The target is a cupin protein, or one domain of it, with this sequence: MIKVINFKEKLNKVKDHWSPKIIADFNNHDIKLVKVKGEFILHKHDKTDEVFIILEGVLKIKFKDKIQIINKGEMIVIPHGENHKPFCDEECKILIIERKNTFNTGNEFNDLTSPNDIWI

The starting binder is a nanobody (VHH): QVQLVESGGGVVQPGRSLRLSCAASGFTFSRFLMGWYRQAPGKQRELVAYIAGGGDITRYADSVKGRFTISRDNSKNTMYLQMNSLKPEDTAVYYCARINSWYNIVQYWGQGTQVTVSS

Co-folded model of the target and the binder:
Amino acid sequence: MIKVINFKEKLNKVKDHWSPKIIADFNNHDIKLVKVKGEFILHKHDKTDEVFIILEGVLKIKFKDKIQIINKGEMIVIPHGENHKPFCDEECKILIIERKNTFNTGNEFNDLTSPNDIWI
Amino acid sequence: QVQLVESGGGVVQPGRSLRLSCAASGFTFSRFLMGWYRQAPGKQRELVAYIAGGGDITRYADSVKGRFTISRDNSKNTMYLQMNSLKPEDTAVYYCARINSWYNIVQYWGQGTQVTVSS
Repeated sequence: MIKVINFKEKLNKVKDHWSPKIIADFNNHDIKLVKVKGEFILHKHDKTDEVFIILEGVLKIKFKDKIQIINKGEMIVIPHGENHKPFCDEECKILIIERKNTFNTGNEFNDLTSPNDIWI
Repeated sequence: QVQLVESGGGVVQPGRSLRLSCAASGFTFSRFLMGWYRQAPGKQRELVAYIAGGGDITRYADSVKGRFTISRDNSKNTMYLQMNSLKPEDTAVYYCARINSWYNIVQYWGQGTQVTVSS
């Protein structure tokens, strides 16, 4: 059944910070919502590109030698392999678009990817 | 400063129960996904269970489903692992963990508590 997804309704179900939840998929991509606040996050190395769209608040992202500021209604594409550290002073609500992880086996990876596959 | 302190480990006979506790401080506990990991001698540390910040979402490794129950009390900043029907293969050091699932990492570990299941 084709349904309209309301971001505010889905965001009310997102109670954690730094824990994206899947709200839809299309083709081999996931659409996720996340809330974040505060601290720098350790460097991450991704195998696929990510899209961040800011629905509320202001997200800052530290790259190697500069900080990008993404405001409500703006988006950024993070190329795969680009080290980055998202952070924000006040709670920020972000829509994420990224490829589905088609490989979820290996040492500890299966268990570590389970928190990243939660539907709401 | 983030601190995670486990307690409740011990030596028990197979078939018995233990309850582990993890006391958390230095962060807004209710906003973070938390987990229990374990490491048996000579093996890699593995996920046992995790619980979302609101307590409404839990997941378990297949080896412990139906026997272990993860829970949290956000008013006490404490996470628990109720371990029932313990088996010798559950013998390990159990670690409390604060998980960042966006980057699939454990940001903070506790010191661990030993659980030994032997006759």

Residues are numbered sequentially along each chain, not by an antibody scheme. At the site, the binder's Trp102 in CDR3 lies among the target's hydrophobic Trp18, Pro20, Val34, Val36, Phe52, Ile94 and Ile96. The target loop from Lys15 to Ser19 forms hydrogen bonds with the binder's Arg31, Gly53, Ser101 and Trp102. Near the target's C-terminus, Leu112, Pro115 and Ile118 offer a nonpolar surface to the binder's Leu33, Tyr37, Tyr50 and Ile57.

All structures, and every verdict on whether a replacement strengthens, weakens or maintains binding, are computed rather than measured. Each step modifies the running best, which changes only when a variant outranks it.

The first step, N104L in CDR3, is expected to reduce affinity sharply. The binder's Asn104 only grazes the target's Leu112, Thr113 and Asn116, and the leucine variant cannot be placed reliably on the target. Such light contacts do not explain the loss, though the asparagine may help shape CDR3.

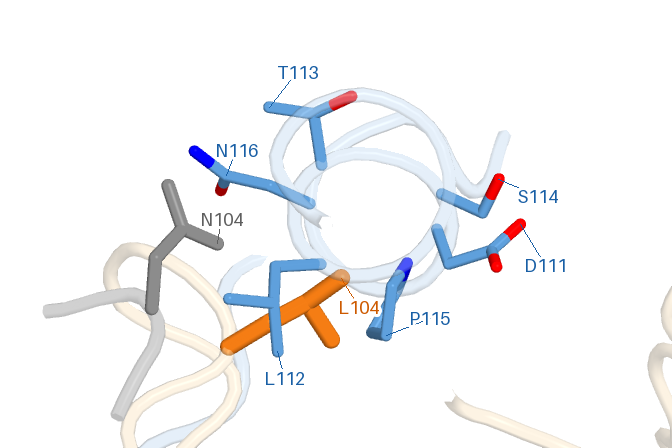
N104L laid onto the earlier design's pose near target Leu112, Thr113 and Asn116, with the old side chain gray, the new one orange and target residues blue. These views use one predicted model apiece and draw its polar contacts as dashes; the text follows the consensus of the predictions, so the two can differ.

Step 2 combines R31S in CDR1, A52S in CDR2 and I105V in CDR3, and is expected to leave affinity about the same. The binder's Ser31 loses arginine's hydrogen bond to the backbone of target Lys15 but keeps the backbone pairing and packing with target His17. Position 52 still brushes target Asp16, and position 105 has no lasting contact in either form. The pose shifts: binder Tyr50 takes over target Leu112 from binder Tyr37 and bonds to the backbone of target Thr113, while binder Leu47 meets target Phe109. These changes may offset one another, and none of the replacements is kept.

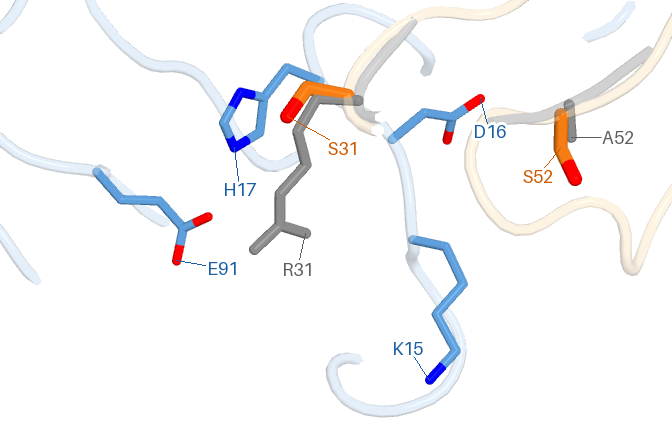
R31S and A52S with target Lys15, Asp16, His17 and Glu91.

In step 3, N100M in CDR3 is expected to enhance affinity. Where asparagine hardly reaches the target's Trp18 and Ile41, methionine rests against target Trp18 and Phe40. A flexible, nonpolar chain plausibly suits these aromatic rings better than a short amide. The binder's Leu33 and Ser101 also gain contacts with target Ser19, although its Tyr37 leaves target Leu112. This variant becomes the running best.

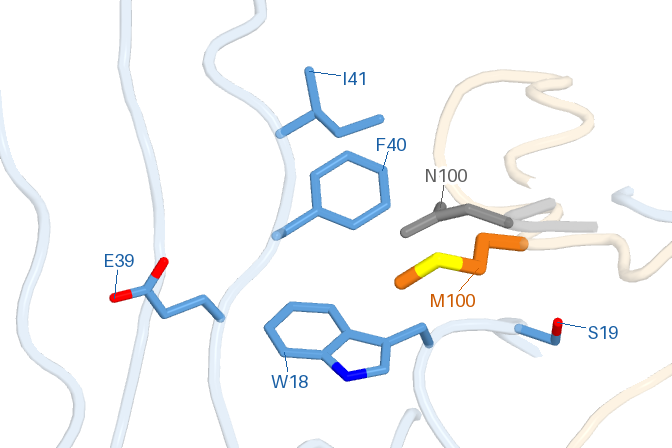
N100M with target Trp18, Ser19, Phe40 and Ile41.

Step 4 makes the neighboring replacement S101P, which is expected to reduce affinity. The binder's Ser101 pairs with the backbone of target Trp18 and bonds to target Ser19 through its backbone and hydroxyl. Proline, with neither an amide hydrogen nor a hydroxyl, lies against target Ser19, Pro115 and Asn116 without those bonds, and binder Leu33 loses touch with target Ser19. In this design, the new packing apparently does not repay the loss.

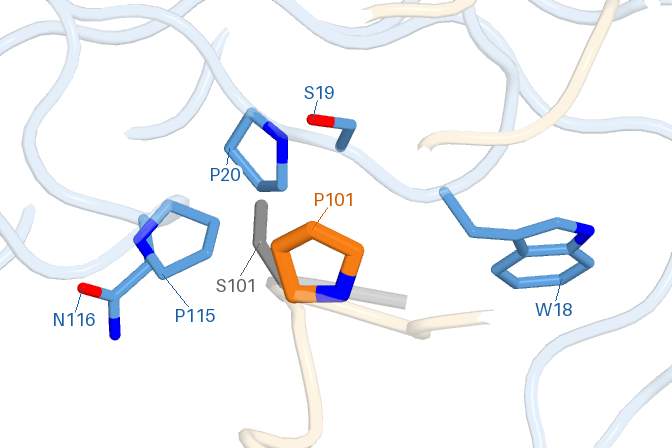
S101P with target Trp18, Ser19, Pro115 and Asn116.

With Y50Q in CDR2, step 5 is expected to reduce affinity greatly. The binder's Tyr50 covers target Pro115 and Ile118, whereas glutamine reaches only the isoleucine. Binder Ile99 also comes away from target Pro115. A broad aromatic face is probably a better cover for this nonpolar patch than a narrow polar chain.

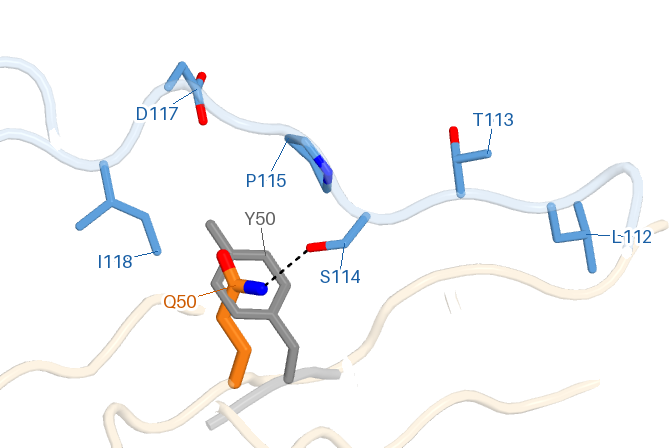
Y50Q with target Leu112, Pro115 and Ile118.

Step 6, R31D in CDR1, is expected to preserve affinity. Arginine's hydrogen bond to the backbone of target Lys15 and its salt bridge with target Glu91 disappear, but so does its closeness to the positive target Lys35. Aspartate retains the backbone pairing and packing with target His17, which may matter more than charge here. The running best keeps Arg31.

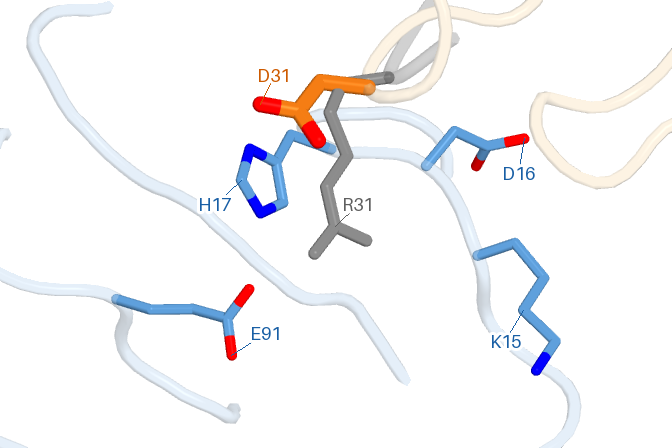
R31D with target Lys15, His17 and Glu91.

The CDR3 replacement Y103I in step 7 is expected to reduce affinity. In the running best, Tyr103 lies against the target's Phe40, His43 and His45 and forms a hydrogen bond with target His84. Isoleucine keeps only the phenylalanine contact. The binder's Met100 also loses target Trp18, and its Ser101 loses backbone bonds to target Trp18 and Ser19, suggesting that the branched side chain unsettles the adjoining loop.

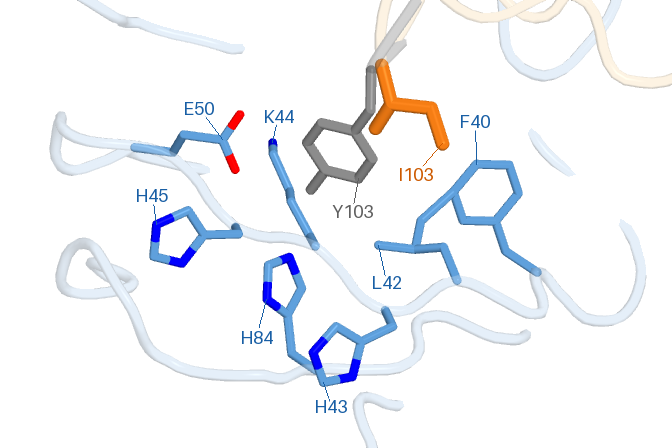
Y103I with target Phe40, His43, His45 and His84.

Step 8 tries S101Q and is expected to reduce affinity. Glutamine still touches target Ser19, and both it and binder Tyr50 now bond to the backbone of target Asn116. However, serine's hydrogen bonds with target Trp18 and Ser19 are gone, as is binder Leu33's contact with the latter. The longer side chain seems to make a poor exchange.

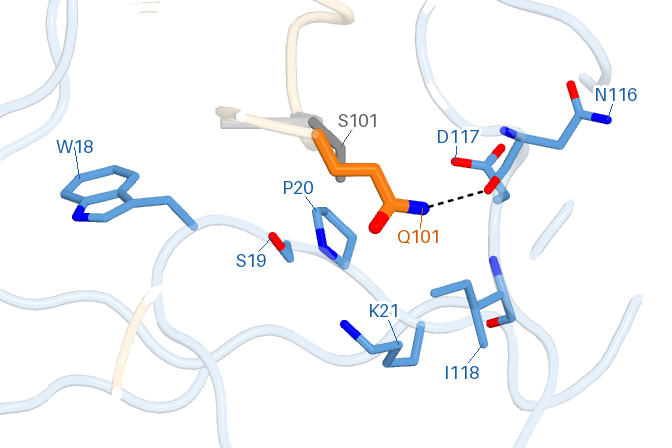
S101Q with target Trp18, Ser19 and Asn116.

At the same position, S101N in step 9 is expected to reduce affinity. Asparagine keeps the backbone bonds to target Trp18 and Ser19 and adds hydrogen bonds to target Ser114 and the backbone of target Pro115 and Asn116. Binder Trp102 also gains target Phe40. Although serine's side-chain bond to target Ser19 is lost, the interface looks richer, so the contacts do not readily explain the result.

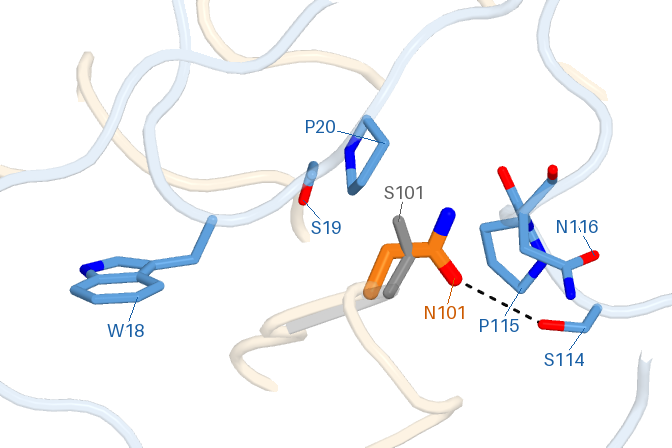
S101N with target Trp18, Ser19, Ser114, Pro115 and Asn116.

Step 10 introduces G53Y in CDR2 and is expected to reduce affinity severely. The backbone of binder Gly53 forms a hydrogen bond with target Asp16, while the tyrosine variant yields no dependable model of the complex. The position may lack room for a ring, or need a backbone shape that glycine adopts most easily.

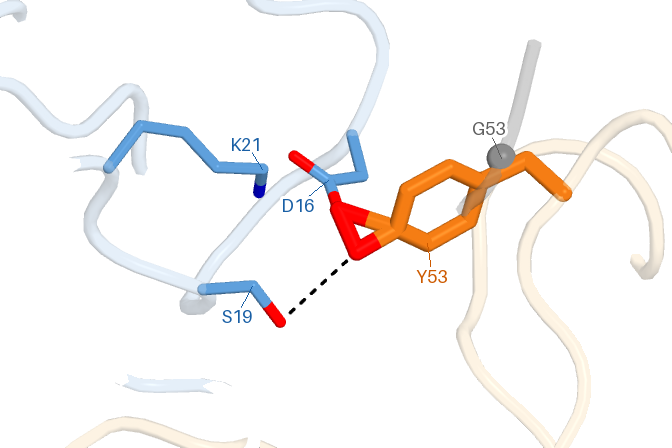
G53Y with target Asp16, Ser19 and Lys21.

Together, R31D, A52D and I105V in step 11 are expected to enhance affinity. Binder Asp31 keeps the contacts with target His17 and sheds arginine's others. Binder Asp52 sits near target Asp16, which alanine only brushed, an apparently unfavorable meeting of negative charges. Binder Val105 holds target Phe40 but gives up isoleucine's contact with target Ile41. Elsewhere, binder Asp56 gains a salt bridge with target Lys15, which may contribute. R31D alone was neutral and the other replacements are not isolated, so the credit belongs to the set, and all three enter the running best.

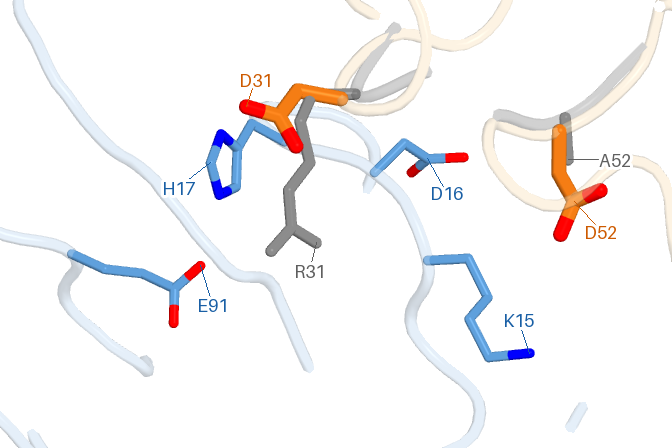
R31D and A52D with target Lys15, Asp16, His17 and Glu91.

In step 12, Y103G is expected to leave affinity essentially unchanged. Binder Tyr103 here touches target Phe40 and Lys44 and bonds to target His84. Glycine makes no persistent contact, and binder Ser101 loses a hydrogen bond to target Ser19. The contacts do not account for this tolerance. Isoleucine's earlier penalty may reflect its own shape more than the missing ring, though the surrounding design differed. Tyr103 stays in the running best.

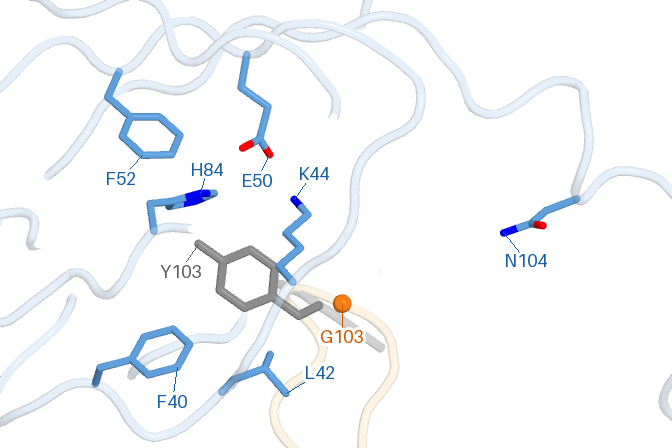
Y103G with target Phe40, Lys44 and His84.

Step 13, G53P, is expected to reduce affinity by a wide margin. Glycine's backbone bonds to target Asp16, but no trustworthy placement emerges for the proline variant. Proline restricts the backbone and removes its amide hydrogen. Alongside the tyrosine result, this suggests that CDR2 depends on glycine's small size or flexibility.

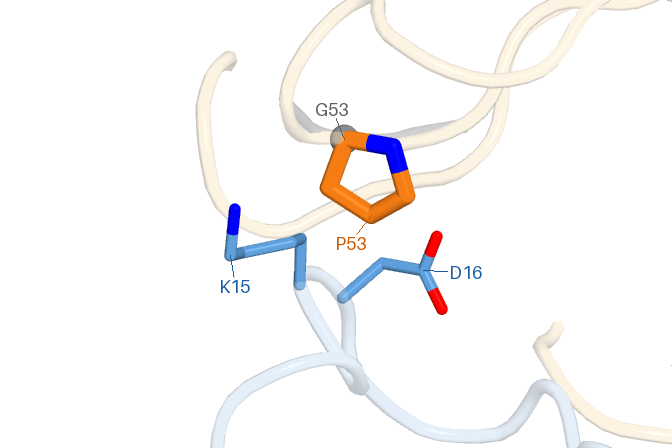
G53P laid onto the earlier design's pose, with target Lys15 and Asp16.

The replacement in step 14 is D31I, and affinity is expected to hold steady. Isoleucine pairs with the backbone of target His17 and rests against that residue just as aspartate does. Positive, negative and nonpolar side chains thus fare alike here, consistent with a contact that relies mainly on the backbone. The running best retains Asp31.

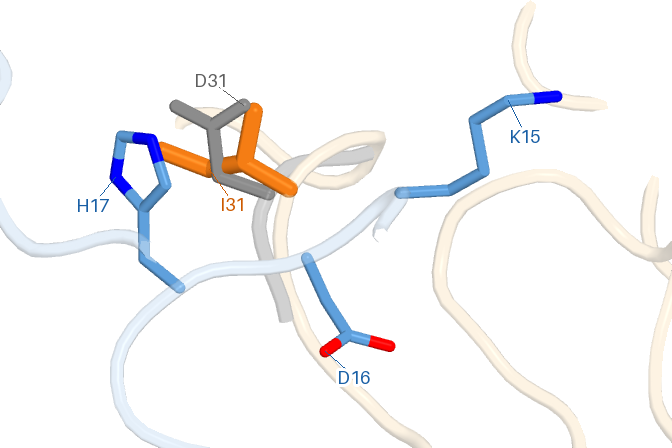
D31I with target Lys15, Asp16 and His17.

Step 15 applies S101P to the current running best, where it is expected to enhance affinity. Proline again gives up serine's hydrogen bonds to target Trp18 and Ser19 while lying against target Ser19 and Pro115. This time its backbone bonds to target Asn116, and binder Tyr50 bonds to the backbone of target Thr113. Binder Leu33 and Ile99 lose target Ser19 and Pro115, respectively. Only the replacements of step 11 separate this variant from that of step 4, so they may let the rigid proline seat more favorably. Pro101 is carried forward.

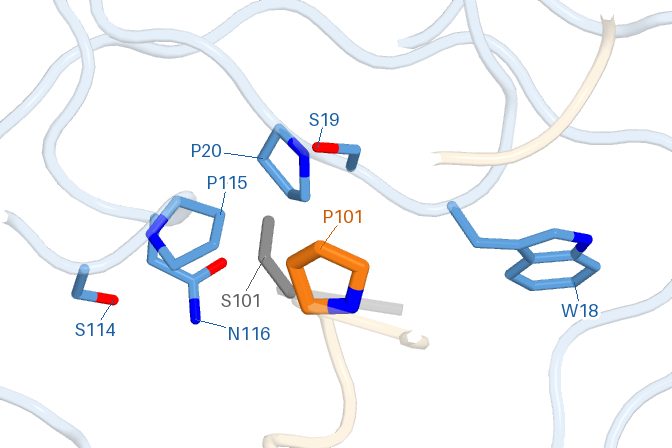
S101P with target Trp18, Ser19, Ser114, Pro115 and Asn116.

In step 16, G54E in CDR2 is expected to reduce affinity steeply. Glycine only skims target Lys15, whereas glutamate lies against it and forms a salt bridge. Binder Pro101, meanwhile, loses its bond to target Asn116. The local contacts look improved, so the cost may lie in distorting the glycine-rich loop or adding charge near the binder's own Asp52 and Asp56.

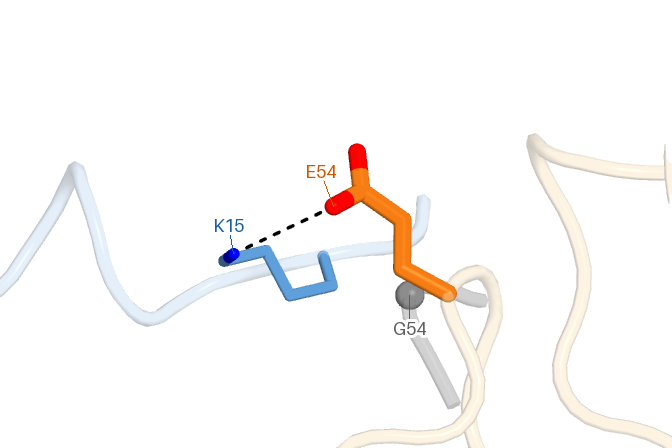
G54E with target Lys15.

Step 17 makes F32V in CDR1, which is expected to reduce affinity. Phenylalanine has only glancing contact with target Asp16 and Trp18, and valine only with the former. The bond from binder Pro101 to target Asn116 is lost as well. The ring may serve mainly to support the binder's own loops.

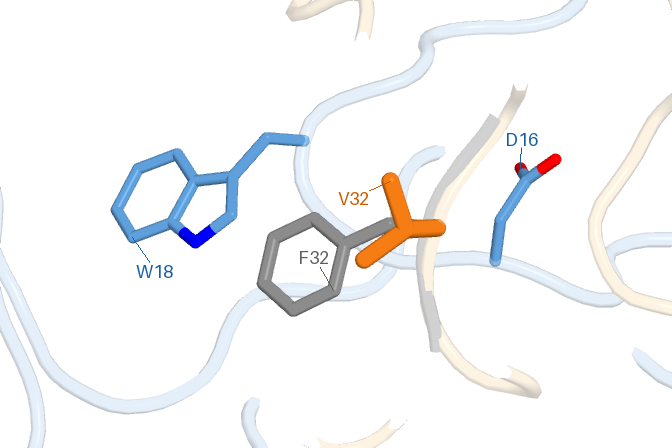
F32V with target Asp16 and Trp18.

With M100W in CDR3, step 18 is expected to reduce affinity. Tryptophan keeps methionine's contacts with target Trp18 and Phe40 and adds target Ile41, while binder Asn104 gains a hydrogen bond to target Ser114. Yet binder Pro101 loses its bond to target Asn116. The bulky ring may displace CDR3, where methionine can supply nonpolar contact and still adapt to the space.

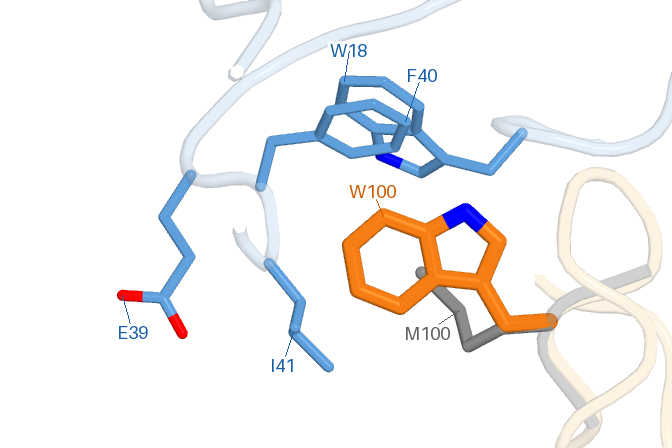
M100W with target Trp18, Glu39, Phe40 and Ile41.

The best design overall carries R31D, A52D, N100M, S101P and I105V, which together are expected to enhance affinity greatly over the start, and its interface is predicted with confidence. Its sequence is: QVQLVESGGGVVQPGRSLRLSCAASGFTFSDFLMGWYRQAPGKQRELVAYIDGGGDITRYADSVKGRFTISRDNSKNTMYLQMNSLKPEDTAVYYCARIMPWYNVVQYWGQGTQVTVSS

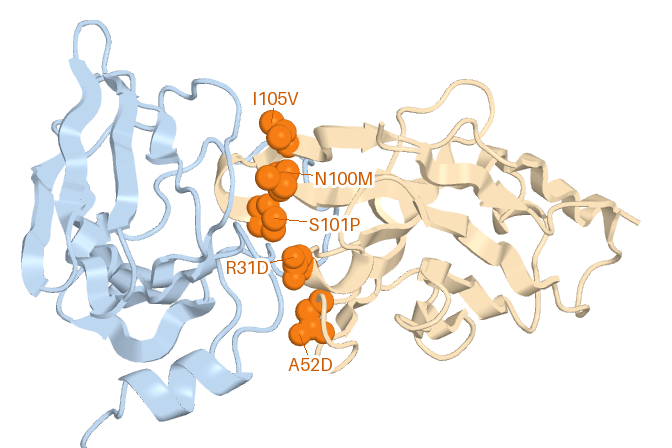
The whole final complex, with the target pale blue, the binder pale orange and the side chains that differ from the start as orange spheres.

The predictions favor a binder that covers this target's nonpolar surfaces while preserving the shape of its own loops. Binder Trp102 occupies the hydrophobic pocket, though it is never varied. Position 100 does best with flexible, nonpolar methionine against target Trp18 and Phe40, and position 50 with an aromatic ring over target Leu112, Pro115 and Ile118. Proline is favored at position 101 in the company of binder Asp31, Asp52 and Val105, and serine without them. Position 31 accepts varied side chains while its backbone pairs with target His17, and position 103 tolerates glycine in one setting but disfavors isoleucine in another.

The predictions argue against replacing the binder's Gly53 or Gly54, shrinking Phe32, or exchanging Asn104 for leucine, however modest their contacts look. They also disfavor glutamine at 50, tryptophan at 100 and amide side chains at 101. An added salt bridge or hydrogen bond does not by itself mean higher predicted affinity, and a replacement is worth reassessing once other parts of the binder have changed.